# Side-chain swaps in a minibinder against a Ralstonia DUF2247 protein

This site on a DUF2247 domain-containing protein from Ralstonia poses a mixed chemical problem. A binder must cover exposed aliphatic and aromatic groups while accommodating nearby carboxylates and a loop rich in polar groups.

Target sequence: MIDHLFLKLSQRGQVDWGVILVGVSGIPRGEVLGAQFVRRFADDELSRLDVTDPVLGEVAELSLFEGEQLEDARKNVARICDLRSIDVERAKRKWRAVALEDLLSNVGGDPVYDLIALGEFWEDWGSATESPFVVQGVGNNLTPGDYYTERNLDETIKRHRDWLRGEFLELS

Starting minibinder, 84 residues: MESLYRELRRAFEQLIKFAYDNDDDDDDDEDNEKFLEMFEEFVELRERFKEAIEENGEEFENFNDDFLDSRYDFALELLEDRFQ

Structure prediction before any mutation:
Amino acid sequence: MIDHLFLKLSQRGQVDWGVILVGVSGIPRGEVLGAQFVRRFADDELSRLDVTDPVLGEVAELSLFEGEQLEDARKNVARICDLRSIDVERAKRKWRAVALEDLLSNVGGDPVYDLIALGEFWEDWGSATESPFVVQGVGNNLTPGDYYTERNLDETIKRHRDWLRGEFLELS
Amino acid sequence: MESLYRELRRAFEQLIKFAYDNDDDDDDDEDNEKFLEMFEEFVELRERFKEAIEENGEEFENFNDDFLDSRYDFALELLEDRFQ
Repeated sequence: MIDHLFLKLSQRGQVDWGVILVGVSGIPRGEVLGAQFVRRFADDELSRLDVTDPVLGEVAELSLFEGEQLEDARKNVARICDLRSIDVERAKRKWRAVALEDLLSNVGGDPVYDLIALGEFWEDWGSATESPFVVQGVGNNLTPGDYYTERNLDETIKRHRDWLRGEFLELS
Repeated sequence: MESLYRELRRAFEQLIKFAYDNDDDDDDDEDNEKFLEMFEEFVELRERFKEAIEENGEEFENFNDDFLDSRYDFALELLEDRFQ
């Protein structure tokens, strides 16, 4: 699961050390980014580093990471993020965006299951400014019978896709 | 309080999913017993949430009686449909 989302980020050219930090810390639903992805990113970064760069030691160590001593890897990535003033909250937004994209790609068209899954997504990842998710009966007069319908699902999916397009534009 | 809202929401959603999955009237006594347990849990959480609103009204202004009533009325309809 997490590896698939990482590949989406990689294909978009959006991976940085903040993305690595969030990945090795764990994203919602409990998976941790595989060591092979950390090593590959670190190895690529190492090839571009100035020998005087203060993160050289940490990056070199991460290029040898094999999944043992995960806490040491987290500390090294956190130090790199700190030294480079990397915006970790922006990295979390990147993970959230590809996770939402993946969720929207897998909706089955069942209003009950799909609307509940979207609600669980926003609970897991936290509210965004101007979130496209509407809670039944909060700020609206929809009954559950009006809320859990194909019409509302279609409108909700459209709002999420529009929101996501804007999110990827801002993150680029 | 955010935890209590989360519990209430999950209890309501679980009740709806259970009723939806068993829509075809193939339910047995064990399924009906499960539904009653889920219904009772939802009602208990709703009462606790209502009490929290009364004690902390300003924090919960978006969770008025209409919000609570519409969910309770819907849960009652599911109960009545199952046990008519």

Initially, binder helix 1 spans target Val112, Tyr113 and Ile116, with arginines facing target Glu123. Helix 3 meets the target loop around Gln136 and reaches target Pro144. All structures and changes in binding come from computation, not experiment. Each candidate modifies the working design, the best so far, and residues belong to the binder unless assigned to the target.

## p.Arg10Gln and p.Ile16Leu

Next to the starting design, this candidate is predicted to bind better. Gln10 gives up a salt bridge to target Glu123, while Leu16 keeps isoleucine's contact with target Tyr148 but leaves target Val112. These losses do not explain the gain. Both swaps carry forward.

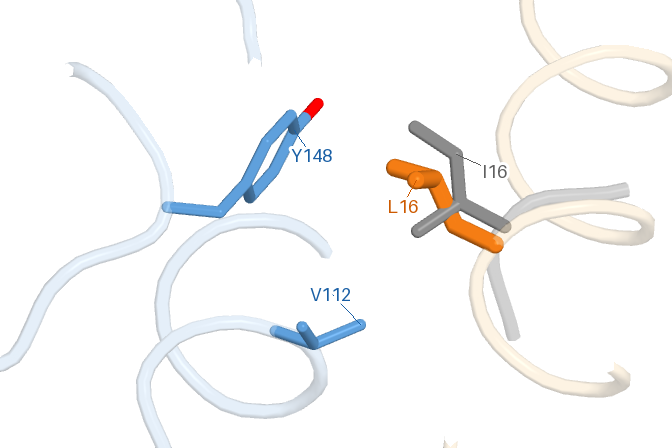
The p.Ile16Leu swap, with the old side chain gray, the new orange, and target Val112 and Tyr148 blue. Here and below, any dashes link polar atoms that lie close in one sampled model; only those that persist from model to model count as bonds in the text.

## p.Phe67Ile, p.Arg71Phe and p.Phe74Ser

For these swaps, the computed verdict is unfavorable. Phe67 lies along target residues 136–138, whereas Ile67 only grazes the loop. Phe71 trades a hydrogen bond to target Gln136 for packing, Ser70 loses its bond there too, and Ser74 loses target Gly145. The binder shifts, and new Tyr5 contacts apparently cannot compensate. The working design stands.

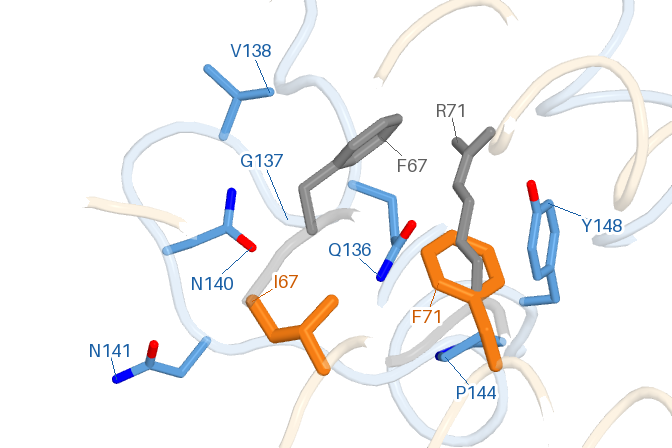
Swaps p.Arg71Phe and p.Phe67Ile beside target Gln136, Gly137, Val138 and Pro144.

## p.Arg9Trp and p.Leu16Ile

With this pair, modelled binding gets far worse. Trp9 touches target Gly119, Glu123, Phe133 and Val135 but cannot reproduce arginine's salt bridge to that glutamate. Ile16 adds contact with target Ile116, and Ser70 loses its hydrogen bond. Extra packing may be poor compensation for polar pairing. Neither swap is kept.

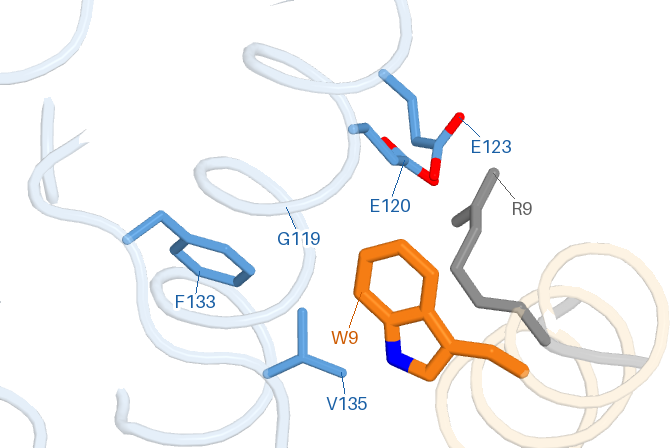
The p.Arg9Trp swap near target Glu123, Phe133 and Val135.

## p.Arg9Glu, p.Glu13Lys and p.Phe74Leu

Making these swaps is expected to leave a much weaker binder. No reliable bound arrangement emerges, so the new contacts are unknown. Glu9 could repel target Glu123, the former partner of Arg9, but its effect is not isolated. All three are dropped.

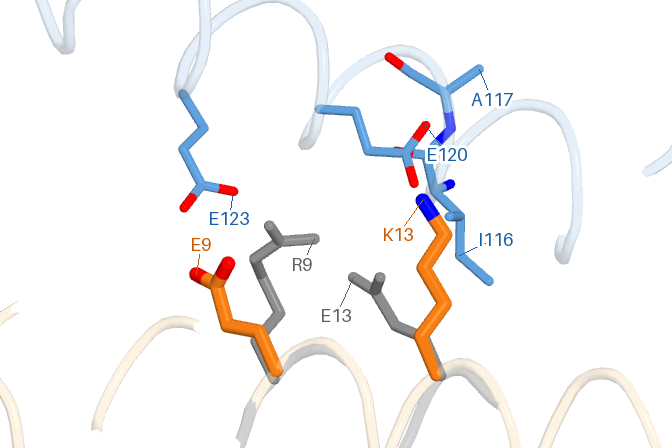
Swaps p.Glu13Lys and p.Arg9Glu overlaid on the earlier pose, near target Glu120 and Glu123.

## p.Leu16Tyr and p.Lys17Ile

Compared with the working design, this candidate is predicted to bind about equally well. Tyr16 reaches target Val112 as well as Tyr148, and Ile17 preserves lysine's packing against target Tyr113 and Ile116, suggesting that lysine contributes through its hydrocarbon stem. Neither swap is adopted.

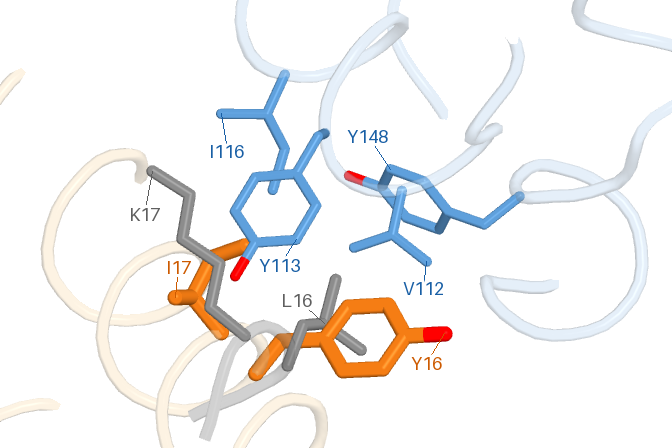
Swaps p.Lys17Ile and p.Leu16Tyr with target Val112, Tyr113, Ile116 and Tyr148.

## p.Glu13Asp

For p.Glu13Asp, the modelled verdict is favorable. Like glutamate, Asp13 rests against target Ile116 near the negative charge of target Glu120. Elsewhere, Phe74 loses target Gly145. The shorter acid may fit more comfortably, although the contacts offer no clear explanation. Asp13 joins the working design.

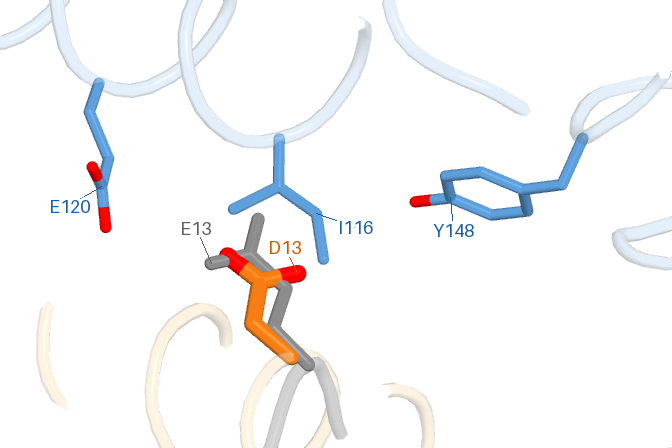
The p.Glu13Asp swap among target Ile116, Glu120 and Tyr148.

## p.Phe12Leu, p.Ser70Met and p.Arg71Val

With these swaps, predicted binding falls sharply. Leu12 loses the ring's contact with target Pro144. Met70 touches target Thr143 and Val71 brushes target Gln136, replacing two hydrogen bonds to that glutamine. Arg6 and Arg9 also lose salt bridges to target Glu123, so both helices probably suffer. The candidate is set aside.

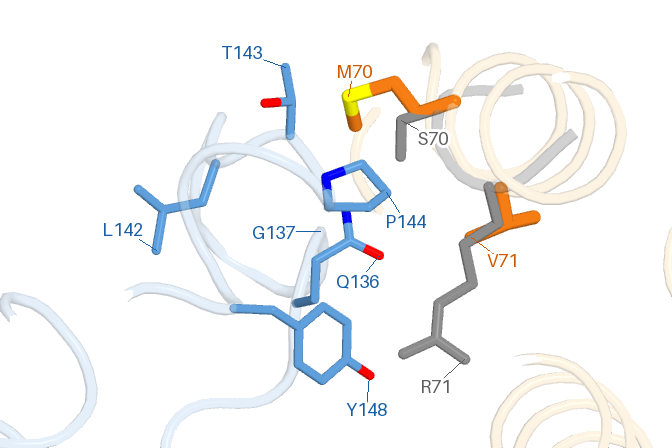
Swaps p.Ser70Met and p.Arg71Val beside target Gln136, Thr143 and Pro144.

## p.Phe12Met, p.Leu16Trp and p.Phe63Ala

Introducing this trio is expected to weaken binding greatly, and the binder cannot be placed with confidence. The swaps remove rings that cover target Pro144 and Val138 and add bulk where Leu16 meets target Val112 and Tyr148. Lost packing and crowding are both plausible causes. None carries forward.

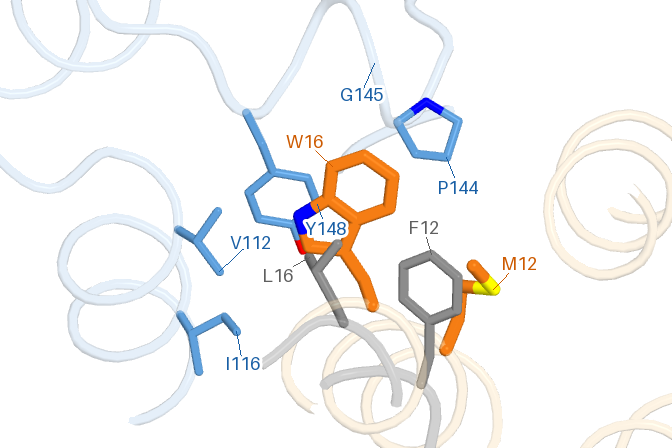
Swaps p.Leu16Trp and p.Phe12Met with target Val112, Pro144 and Tyr148.

## p.Lys17Tyr

Next to the working design, the p.Lys17Tyr candidate is predicted to bind worse. Tyr17 keeps target Tyr113 and Ile116 and adds target Val112, which Leu16 loses. The rigid ring may disturb its neighbor's packing, outweighing a new salt bridge from Arg9 to target Glu120. Lys17 stays.

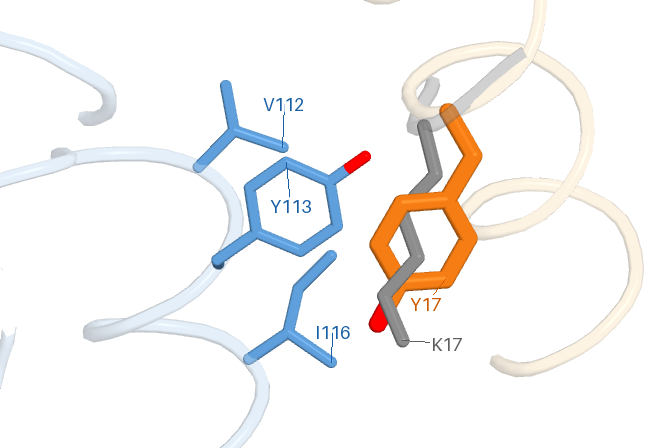
The p.Lys17Tyr swap beside target Val112, Tyr113 and Ile116.

## p.Met1Leu, p.Arg6Ser and p.Tyr20His

For this combination, the computed verdict is favorable. Ser6 hydrogen-bonds to target Glu123, replacing salt bridges to target Glu123 and Asp124. His20 preserves tyrosine's hydrogen bond to target Asp110 and its packing against target Val112 and Tyr113. Position 1 makes no lasting contact either way. Arg9 and Phe67 gain target Val135, suggesting closer seating, though no single swap can be credited. All three are kept.

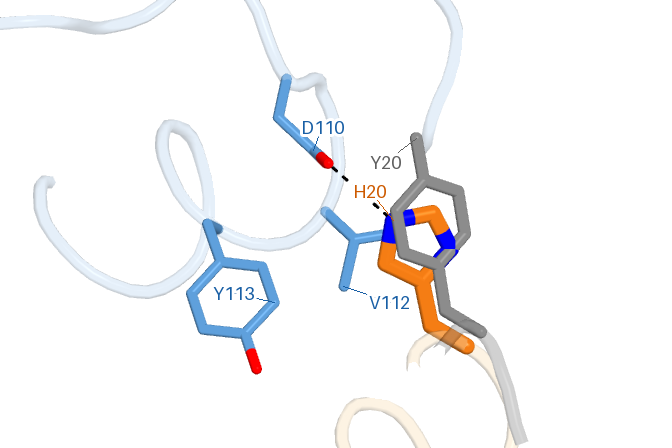
The p.Tyr20His swap with target Asp110, Val112 and Tyr113.

## p.Phe49Leu, p.Phe67Ile and p.Arg71Phe

With these swaps, modelled binding gets far worse. Ile67 loses target Val135 and Val138 and the backbone hydrogen bond to target Gly137. Phe71 lies against target Gln136 and Pro144, but positions 70 and 71 no longer hydrogen-bond to the glutamine. A looser hold on the loop is a likely cause, although position 49, which lacks steady target contact, could affect the fold. None is retained.

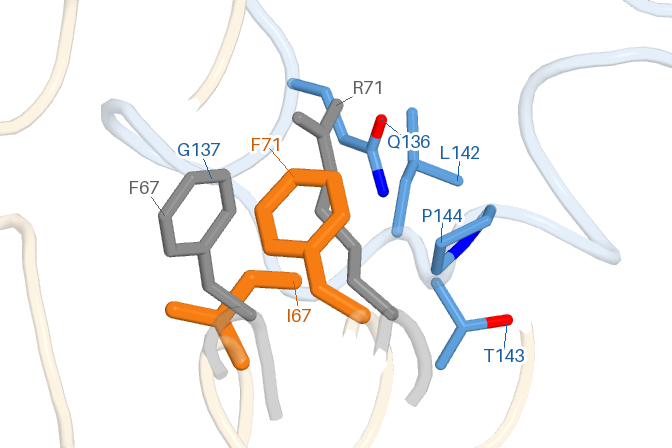
Swaps p.Phe67Ile and p.Arg71Phe near target Gln136, Gly137 and Pro144, with the old binder overlaid on the new pose.

## p.Glu40Asp, p.Asp66Gly and p.Phe67Met

Making these swaps is expected to give a much weaker binder. Gly66 loses target Gly137 and Asn141, Met67 keeps none of phenylalanine's loop contacts, and the binder shifts. Position 40 has no stable contact before or after. Besides the lost packing, glycine may destabilize helix 3. The working design is unchanged.

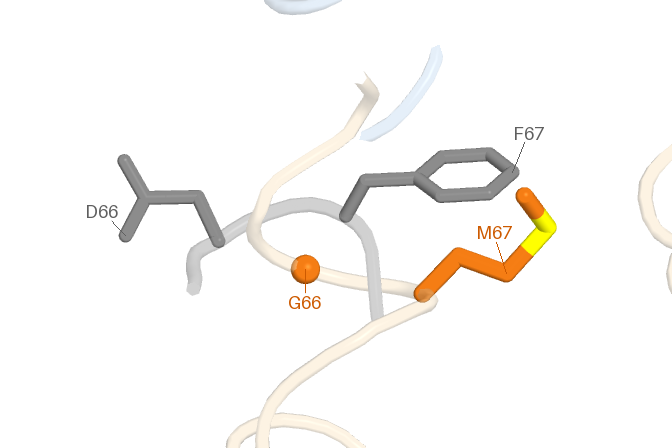
Swaps p.Phe67Met and p.Asp66Gly, with the old binder overlaid on the new pose and no target residue near enough to draw.

## p.Asp13Leu, p.Leu16Tyr and p.Asp21Glu

Against the working design, this candidate is predicted to bind far worse, with no dependable complex to inspect. Tyr16 is tolerated in the earlier pairing, so suspicion falls tentatively on replacing Asp13, beside target Ile116, or Asp21, which hydrogen-bonds to target Tyr113. The swaps are discarded.

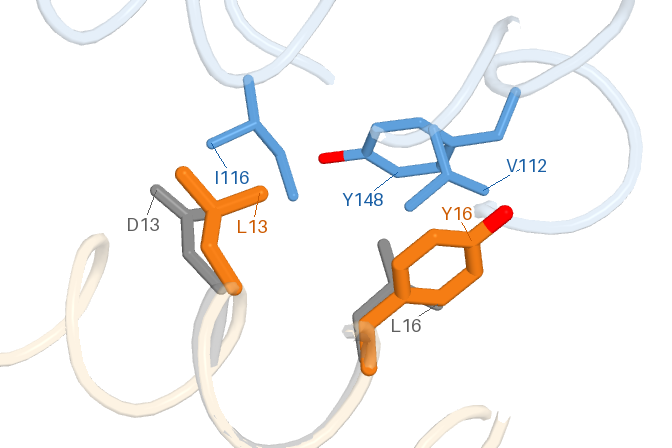
Swaps p.Leu16Tyr and p.Asp13Leu overlaid on the earlier pose, near target Val112, Ile116 and Tyr148.

## p.Asp13Thr

For p.Asp13Thr, the predicted verdict is unfavorable. Thr13 still touches target Ile116 and removes the like-charge pairing with target Glu120. However, Arg9 and Phe67 lose target Val135, and Phe67 loses its backbone hydrogen bond. Position 13 may thus influence overall seating more than local repulsion. Asp13 remains.

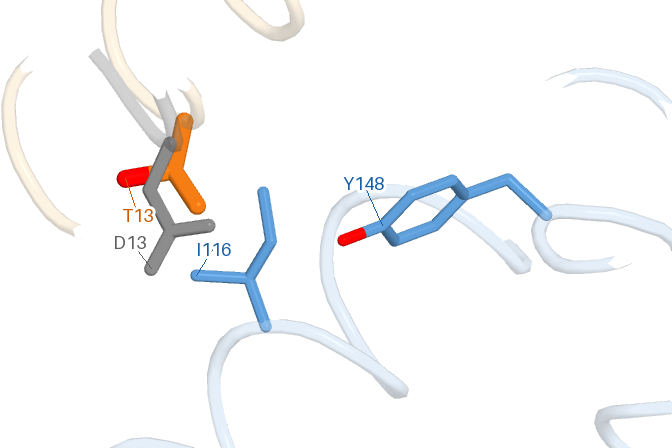
The p.Asp13Thr swap beside target Ile116 and Tyr148.

## p.Ser70Ala and p.Arg71Phe

With this pair, computed binding gets worse. Ala70 touches target Thr143 and Phe71 meets target Gln136 and Pro144, but both original hydrogen bonds to the glutamine disappear, as does Phe67's backbone bond. New hydrogen bonds from Tyr5 and Asp13 apparently fall short of compensating. Neither swap is kept.

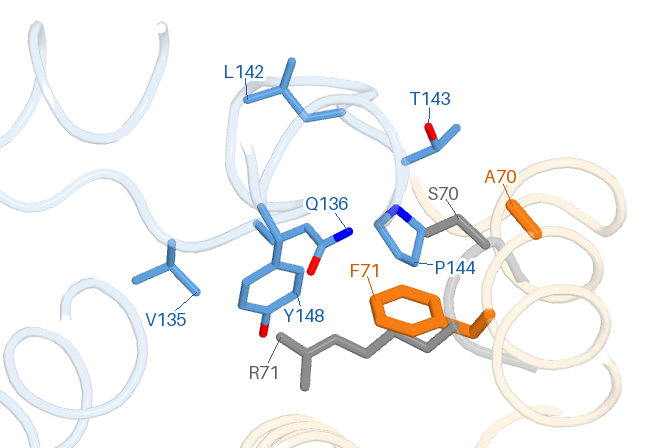
Swaps p.Arg71Phe and p.Ser70Ala near target Gln136, Thr143 and Pro144.

## The resulting design

The best design carries p.Met1Leu, p.Arg6Ser, p.Arg10Gln, p.Glu13Asp, p.Ile16Leu and p.Tyr20His, and is predicted to bind far better than the start, through a confidently modelled interface.

Final sequence: LESLYSELRQAFDQLLKFAHDNDDDDDDDEDNEKFLEMFEEFVELRERFKEAIEENGEEFENFNDDFLDSRYDFALELLEDRFQ

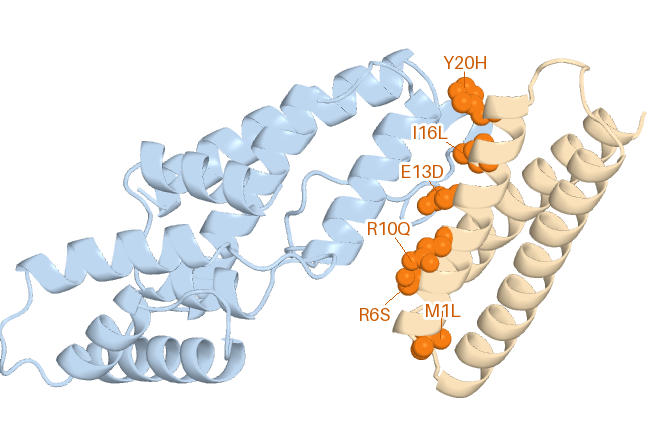
The final complex, with the target pale blue, the binder pale orange and changed side chains as orange spheres.

On helix 1, the predictions favor Ser6 and Arg9 as polar partners for target Glu123, and Leu16 and Lys17 over the target's hydrophobic patch. His20 and Asp21 supply hydrogen bonds to target Asp110 and Tyr113, respectively. Position 13 prefers the short acid aspartate to glutamate or threonine, despite the nearby negative charge.

Around the target loop, they favor phenylalanines at 63 and 67 against target Val138, Asp66 beside target Gly137, and hydrogen-bonding side chains at 70 and 71 for target Gln136. Rings at 12 and 74 cover target Pro144. Most of these preferences rest on grouped swaps. The predictions argue against tyrosine at 17, losing the positive charge at 9, replacing the interface phenylalanines, and trading the hydrogen bonds at 70 and 71 for hydrophobic contact.